Substitutions in a minibinder against a zebrafish Fe2OG dioxygenase domain

The target is the Fe2OG dioxygenase domain of 2-oxoglutarate and iron-dependent oxygenase domain-containing protein 2 from Danio rerio. The site lies mostly on beta strands, where hydrophobic side chains sit among charged and polar ones.

Target sequence: DSHKAFVVKYDMHEDLNLSYHYDNSEVTLNVSLGKDFTEGNLFFGDMRQVPLSETECVEVEHRVTEGLLHRGQHMHGALSISSGTRWNLIIWMRA

Starting minibinder, 74 residues: GPAFALAFDRARGTLRIYQVDPDGTVRRDDFILPDLAALAAGDVDPFARLRDAFLASLERDGDPVKRLRREDAQ

This is the structural model for those sequences.
């Protein structure tokens, strides 16, 4: 098995969002570590092979201390934060 | 930046995350994992178990995004 863990930072002076993409994993755990930030909902579309033109994206709140599990090939992104700093711990679970 | 360490509490079915801040302060958060309480035995890779538990859960109820919440009864 080939698991990978890393941290993503969003900051008003750096990156605010993350574009629509898929992960290089079978399953991803995304943990909201906080601390103070506003907005920044995740959004999820369809599996990787579904064209964006046929996709209906859904916003998902990701509250501090919550983990989200999803398939790696489930396309998603992060909307812009409007204040603060946001840290997320990402774990890619791979065979 | 902060450092992280991960461990499974198989008896409680939770994922423990230890966060060590740059000043040395250690924070611990527990997350309830779906269906892992039934997997209390063995030397199996806990991330492989989490992956498989999620995939089984997806097959069972079709929910493509599962929430793990902080354990309130700590």
């Amino acid at each position: 098995d080939s698991h990978k863990a890393f941290v993503v930072k969003y900051d008003m002076h750096e990156d605010l969002n993350l574009s629509y993409h898929y992960d290089n994993s079978e399953v991803t755990l995304n943990v909201s570590l906080g601390k103070d930030f506003t907005e920044g909902n995740l959004f999820f579309g369809d599996m990787r092979q579904v064209p964006l033109s046929e996709t209906e994206c859904v916003e998902v709140e990701h509250r501090v201390t919550e983990g989200l599990l999803h398939r790696g090939q489930h396309m998603h992104g992060a909307l812009s934060i409007s204040s603060g700093t946001r840290w997320n711990l990402i774990i890619w679970m791979r065979a | 930046g902060p450092a992280f360490a991960l461990a499974f509490d198989r008896a409680r079915g939770t994922l423990r995350i230890y966060q060590v801040d740059p000043d040395g302060t250690v924070r611990r958060d527990d997350f309830i994992l779906p269906d892992l309480a039934a997997l209390a035995a063995g030397d199996v890779d806990p991330f492989a178990r989490l992956r498989d538990a999620f995939l089984a859960s997806l097959e069972r109820d079709g929910d493509p995004v599962k929430r793990l919440r902080r354990e309130d009864a700590q």

All structures are models, and the binding effects estimated from them have not been tested experimentally. Each candidate is made from, and compared with, the best design so far, called the working design. Target residues are always identified as such, and all others belong to the binder.

1. F47->A removes a ring in helix 2 that rests against target H3, I91 and M93. Applied to the starting design, the substitution is predicted to be binding-neutral, and it is not kept. Alanine still reaches target H3 and M93 but loses target I91, while R51 gains a hydrogen bond to the backbone of target R94. The ring appears dispensable here.

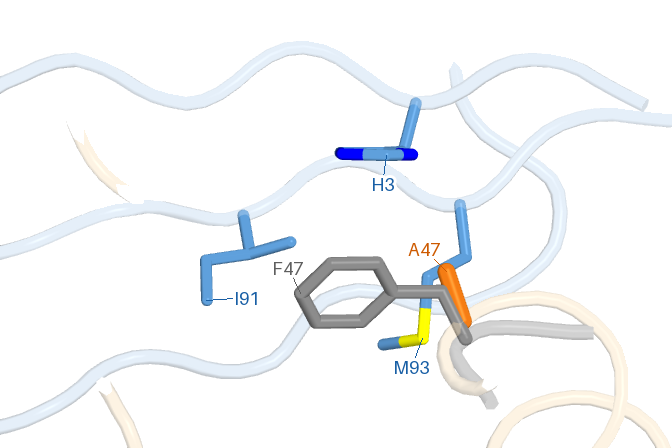
F47->A near target H3, I91 and M93, with the old side chain gray, the new one orange and target residues blue. The close-ups each come from a single predicted structure, whose polar contacts are dashed; only those that persist from model to model count as bonds in the text.

2. F31->Y + R51->D alters a loop residue lying against target V31, T65 and E66, and a helix 2 arginine that forms salt bridges with target D1 and E26 and contacts target V27 and M93. In the model, the pair impairs binding severely, and it is dropped. No reliable binding arrangement emerges. Aspartate may be repelled by the arginine's acidic partners, although the tyrosine hydroxyl could also contribute.

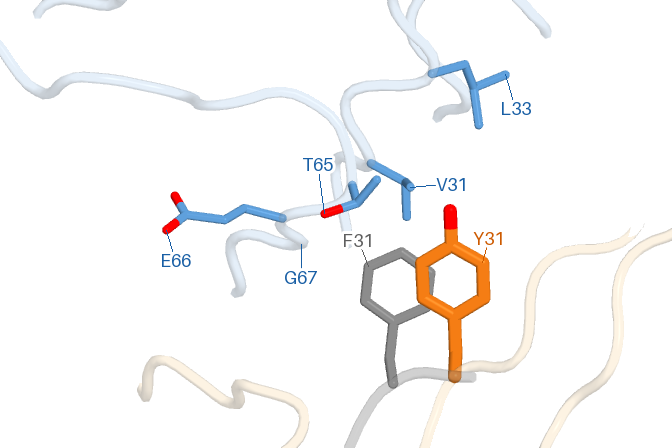
F31->Y, overlaid on the earlier design's pose, near target V31, T65 and E66.

3. F4->D + L58->V changes a strand 1 residue touching target V7 and L33, and a helix 2 residue touching target R71. The computed verdict is neutral, and the working design stands. Neither new side chain holds a stable contact, while P2 picks up target V7. Both original contacts are probably peripheral.

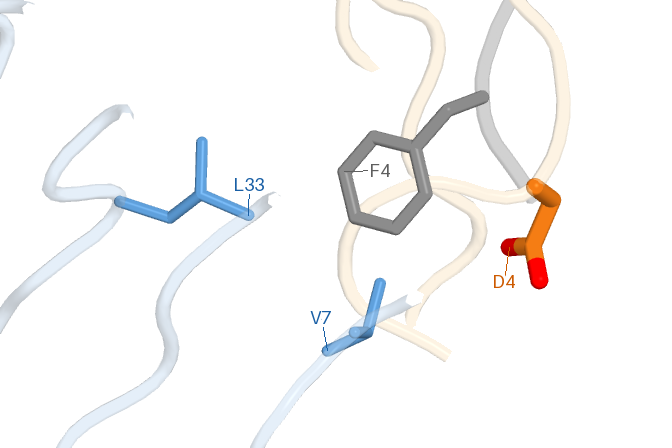
F4->D beside target V7 and L33.

4. A48->L + V65->T enlarges a helix 2 residue that only grazes target D1 and H3, and adds a hydroxyl to a loop residue seated on target F44 and L68. Predicted binding is greatly impaired, and neither substitution is retained. The binder cannot be placed with confidence. Leucine may crowd the target's N-terminal segment, or threonine may suit the nonpolar patch poorly.

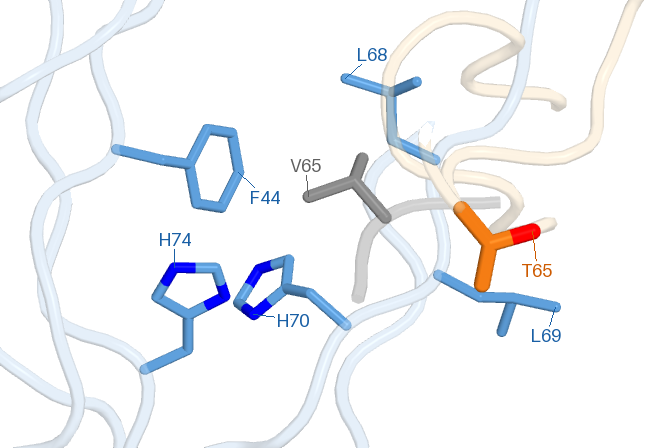
V65->T, superimposed on the earlier design's pose, near target F44, L68 and H74.

5. F54->D replaces a helix 2 ring nestled among target V27, L69, H70 and R71. With this substitution, expected binding goes down sharply, so F54 stays. The model finds no dependable pose, and a single change is responsible. The likely cause is loss of hydrophobic packing together with the cost of burying a carboxylate, which nearby target R71 does not seem to offset.

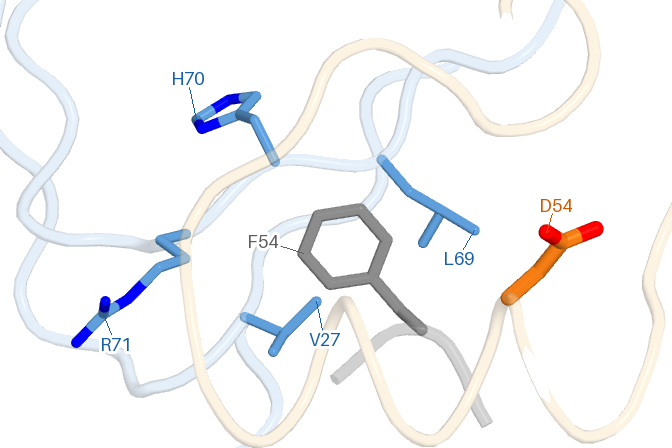
F54->D, placed on the earlier design's pose, among target V27, L69, H70 and R71.

6. P64->Q exchanges a loop proline that leans on target H74. Applied to the working design, it is binding-neutral in the model and is not adopted. Glutamine keeps that contact, while the hydrogen bond from D45 to target H3 and the salt bridge from R69 to target E66 disappear. The loop apparently does not need proline's rigidity.

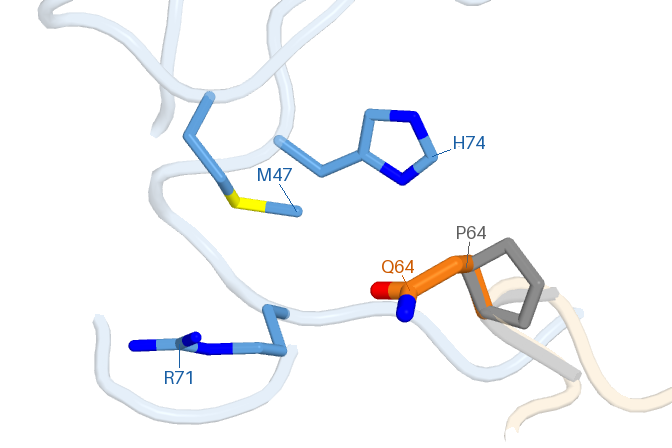
P64->Q with target M47, R71 and H74.

7. L55->I + P64->Q combines the same change beside target H74 with a beta-branched residue in helix 2, where leucine meets target V27. The pair is predicted to make little difference to binding and is set aside. Isoleucine still meets target V27, whereas Q64 now only brushes target L69. This suggests that either aliphatic shape serves at position 55 and that contact with target H74 is optional.

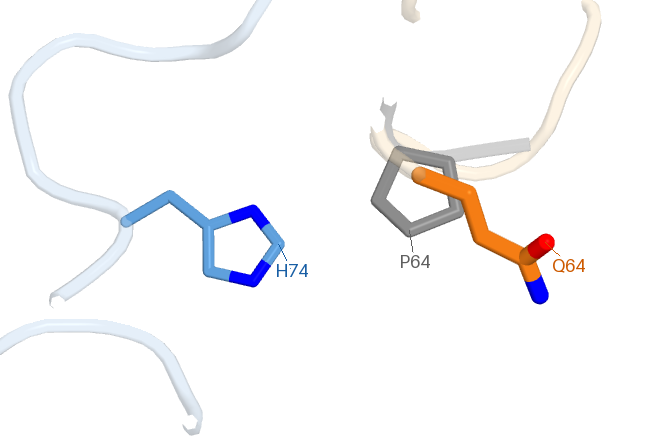
P64->Q shown with target H74.

8. F47->W + K66->H enlarges the ring facing target H3, I91 and M93, and changes a strand 3 residue whose backbone pairs with target L69. The modelled verdict is neutral, leaving the working design unchanged. Tryptophan retains the packing and hydrogen-bonds to target H3, while D45 switches its hydrogen bond to target S2. H66 preserves the backbone pairing. Position 47 seems to have room for extra bulk without rewarding it.

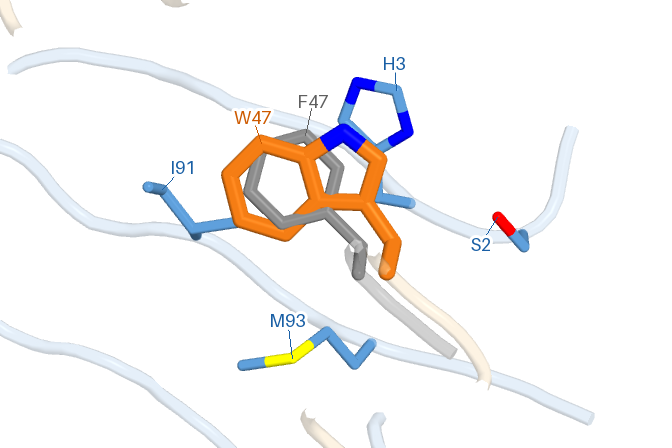
F47->W near target S2, H3, I91 and M93.

9. R51->M + F54->W removes the charge paired with target D1 and E26, and enlarges the ring among target V27, L69, H70 and R71. Computed binding is severely impaired, and the candidate is discarded. No trustworthy pose is available to inspect. Methionine cannot form salt bridges and tryptophan may be too large for its site, so either could account for the loss.

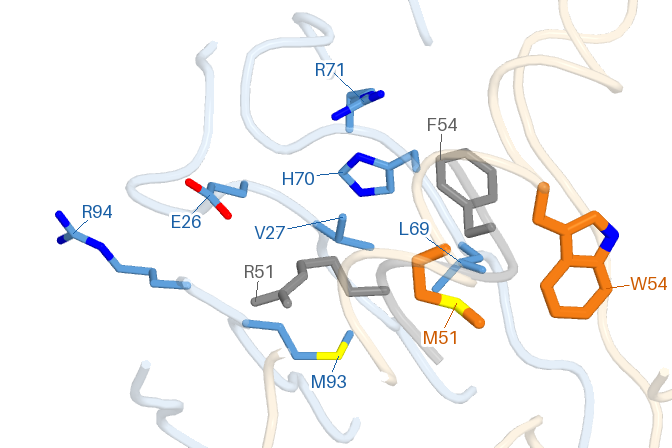
R51->M + F54->W with target E26, V27, L69, R71 and M93.

10. R67->M replaces a strand 3 arginine that forms a salt bridge with target E66, hydrogen-bonds to the backbone of target E61 and lies on target L68. Predicted binding stays put, and R67 remains. Methionine lies against target H62, E66 and L68. Its packing may compensate for the lost polar interactions, which often contribute little when exposed to water.

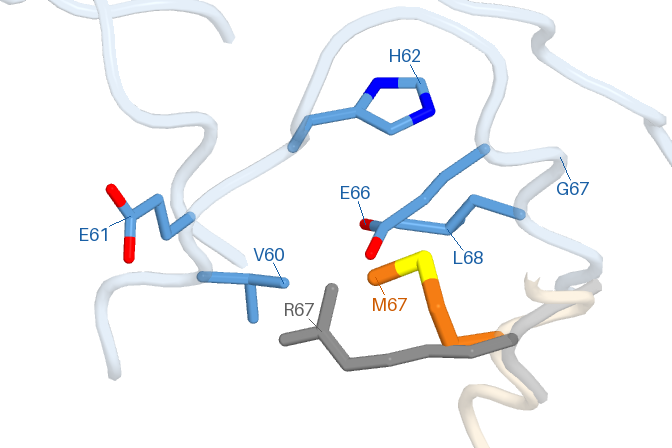
R67->M near target E61, H62, E66 and L68.

11. D45->Q neutralizes a helix 2 aspartate that hydrogen-bonds to target H3 and sits near the like charge of target D1. Applied to the working design, it strongly disfavors modelled binding and is not kept. The binder's placement becomes uncertain. The contacts do not explain this, since candidates 6 and 7 lose the same hydrogen bond with little effect. Aspartate might instead stabilize the start of the helix.

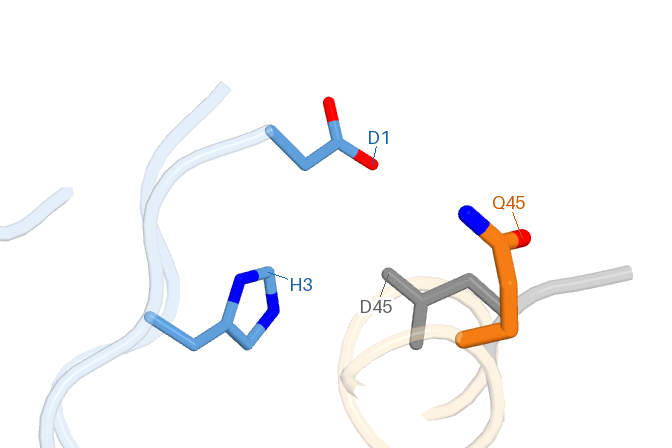
D45->Q beside target D1 and H3.

12. R51->K + R67->E shortens the cation paired with target D1 and E26, and reverses the charge paired with target E66. The combination is expected to impair binding greatly and is dropped. No well-defined complex results. Repulsion between E67 and target E66 is plausible, given that uncharged methionine is tolerated there, but lysine may also lack the reach and hydrogen-bond geometry of R51.

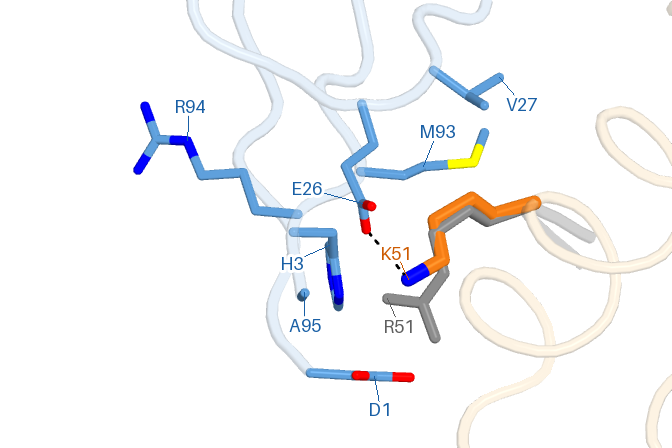
R51->K with target D1, E26, V27 and M93.

13. F31->P + F47->E removes two rings, one against target V31, T65 and E66 and the other against target H3, I91 and M93. The predicted verdict is a gain, and this candidate becomes the working design. P31 makes no lasting contact. E47 hydrogen-bonds to target S2, H3 and the backbone of target R94, and still touches target M93. The pose shifts, bringing F4, L6 and F8 of strand 1 onto target L69, V31 and L33, respectively. This reseating may underlie the gain, but neither substitution is tested alone.

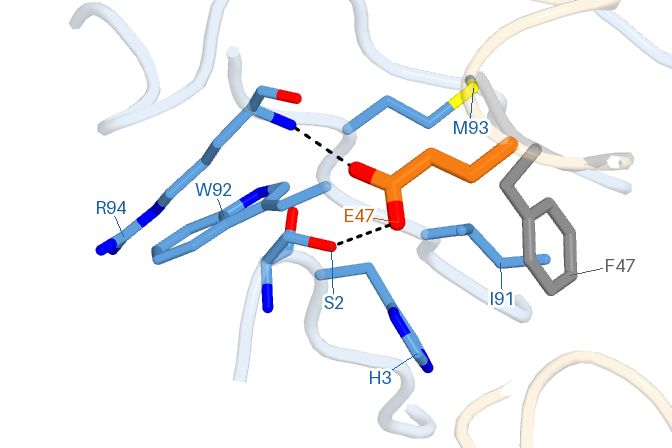
F47->E near target S2, H3, M93 and R94.

14. L50->F + R70->Q changes a helix 2 leucine spanning target L69 and M93, and a strand 3 arginine now hydrogen-bonded to target T65. Modelled binding is impaired, so the pair is not carried forward. Q70 keeps the hydrogen bond, but F50 touches only target M93, F4 leaves target L69, and R51 leaves target V27. The larger ring may disturb neighboring packing, though the lost charge at position 70 could also matter.

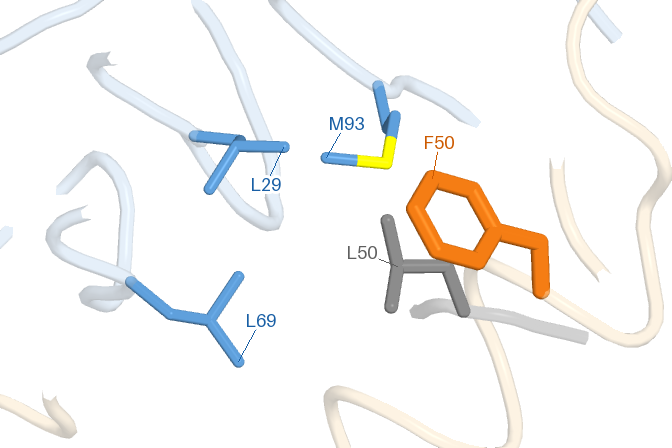
L50->F with target L29, L69 and M93.

15. E47->L replaces the glutamate that hydrogen-bonds to target S2, H3 and R94. With this substitution, predicted binding goes up, and L47 joins P31 in the working design. Leucine gives up those bonds but packs against target H3, I91 and M93. It probably suits this partly nonpolar surface because it restores contact with target I91 and avoids the cost of stripping water from a charge.

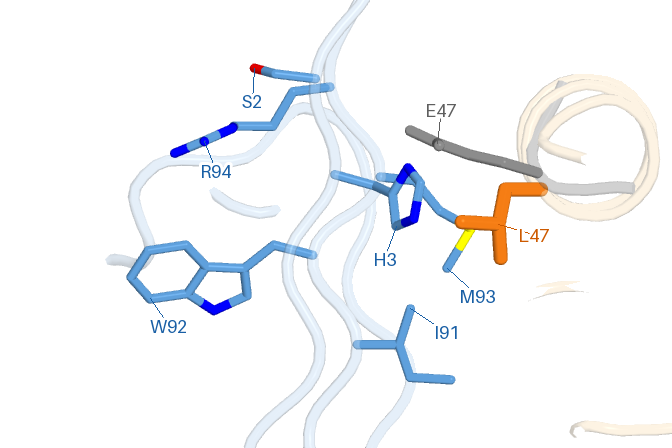
E47->L near target H3, I91, M93 and R94.

16. K66->L changes the strand 3 lysine whose backbone hydrogen-bonds to target L69. Applied to the working design, it disfavors computed binding, and K66 stays. Leucine keeps the backbone bond and adds side-chain packing on target L69, so the contacts leave the loss unexplained. Added hydrophobic contact does not guarantee a better prediction.

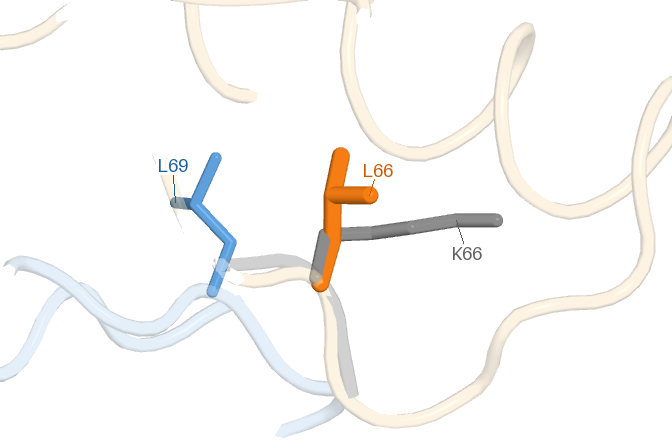
K66->L beside target L69.

17. L47->P + F54->A alters two helix 2 residues, the first against target H3, I91 and M93 and the second among target V27, L69, H70 and R71. The pair is predicted to impair binding severely and is discarded. P47 has no stable contact, A54 reaches only target V27 and L69, and L50 and R51 also lose packing. Proline may distort the helix, and a cost for removing the ring would agree with candidate 5.

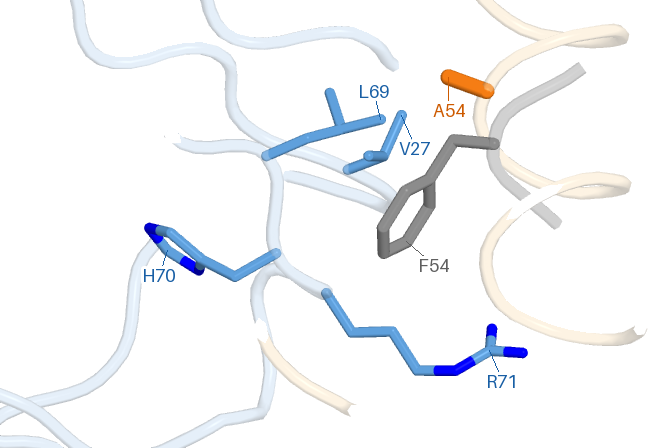
F54->A among target V27, L69, H70 and R71.

18. R51->H + L68->N replaces the arginine salt-bridged to target E26, and a strand 3 leucine that pairs with the backbone of target G67 and contacts target L29, L68 and L69. The computed verdict is a loss, and the working design stands. The binder adopts a different pose, in which H51 hydrogen-bonds to target E26 and N68 holds no consistent contact. Weaker charge pairing, loss of the strand's hydrophobic anchor, or both may be responsible.

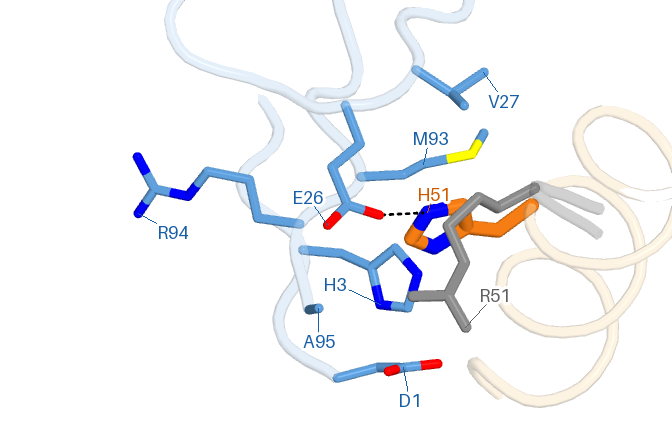
R51->H with target E26, V27, M93 and R94.

The best design overall is candidate 15, which carries F31->P + F47->L relative to the start. It is predicted to bind far better than the starting design, and its interface is modelled with confidence.

Final sequence: GPAFALAFDRARGTLRIYQVDPDGTVRRDDPILPDLAALAAGDVDPLARLRDAFLASLERDGDPVKRLRREDAQ

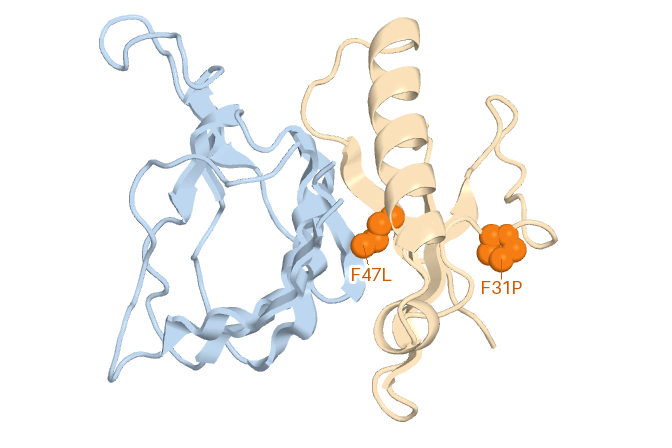
The final complex, with the target pale blue, the binder pale orange and side chains that differ from the start as orange spheres.

The predictions favor a binder that lays a hydrophobic helix face across target V27, L69, I91 and M93 while pairing a strand with the backbone of target G67 and L69. On the helix, phenylalanine at position 54 has the clearest support among the packing residues. Arginine at 51, facing target E26, and leucine at 50 also appear preferred, although they are changed only in pairs. Position 47 accepts several sizes but favors leucine over glutamate. Along strand 3 and its preceding loop, the favored design keeps lysine at 66 and nonpolar residues at 65 and 68, the latter two again on paired evidence. Proline at 31 accompanies the pose that seats strand 1 on target V31, L33 and L69.

Positions 4, 55, 58 and 64 tolerate the changes tried in the starting pose, and position 67 accepts methionine. The predictions argue directly against aspartate at 54, glutamine at 45 and leucine at 66. With less certainty, they also discourage acidic residues facing target E26 or E66, proline at 47, larger rings at 50 or 54, and polar side chains at 65 or 68.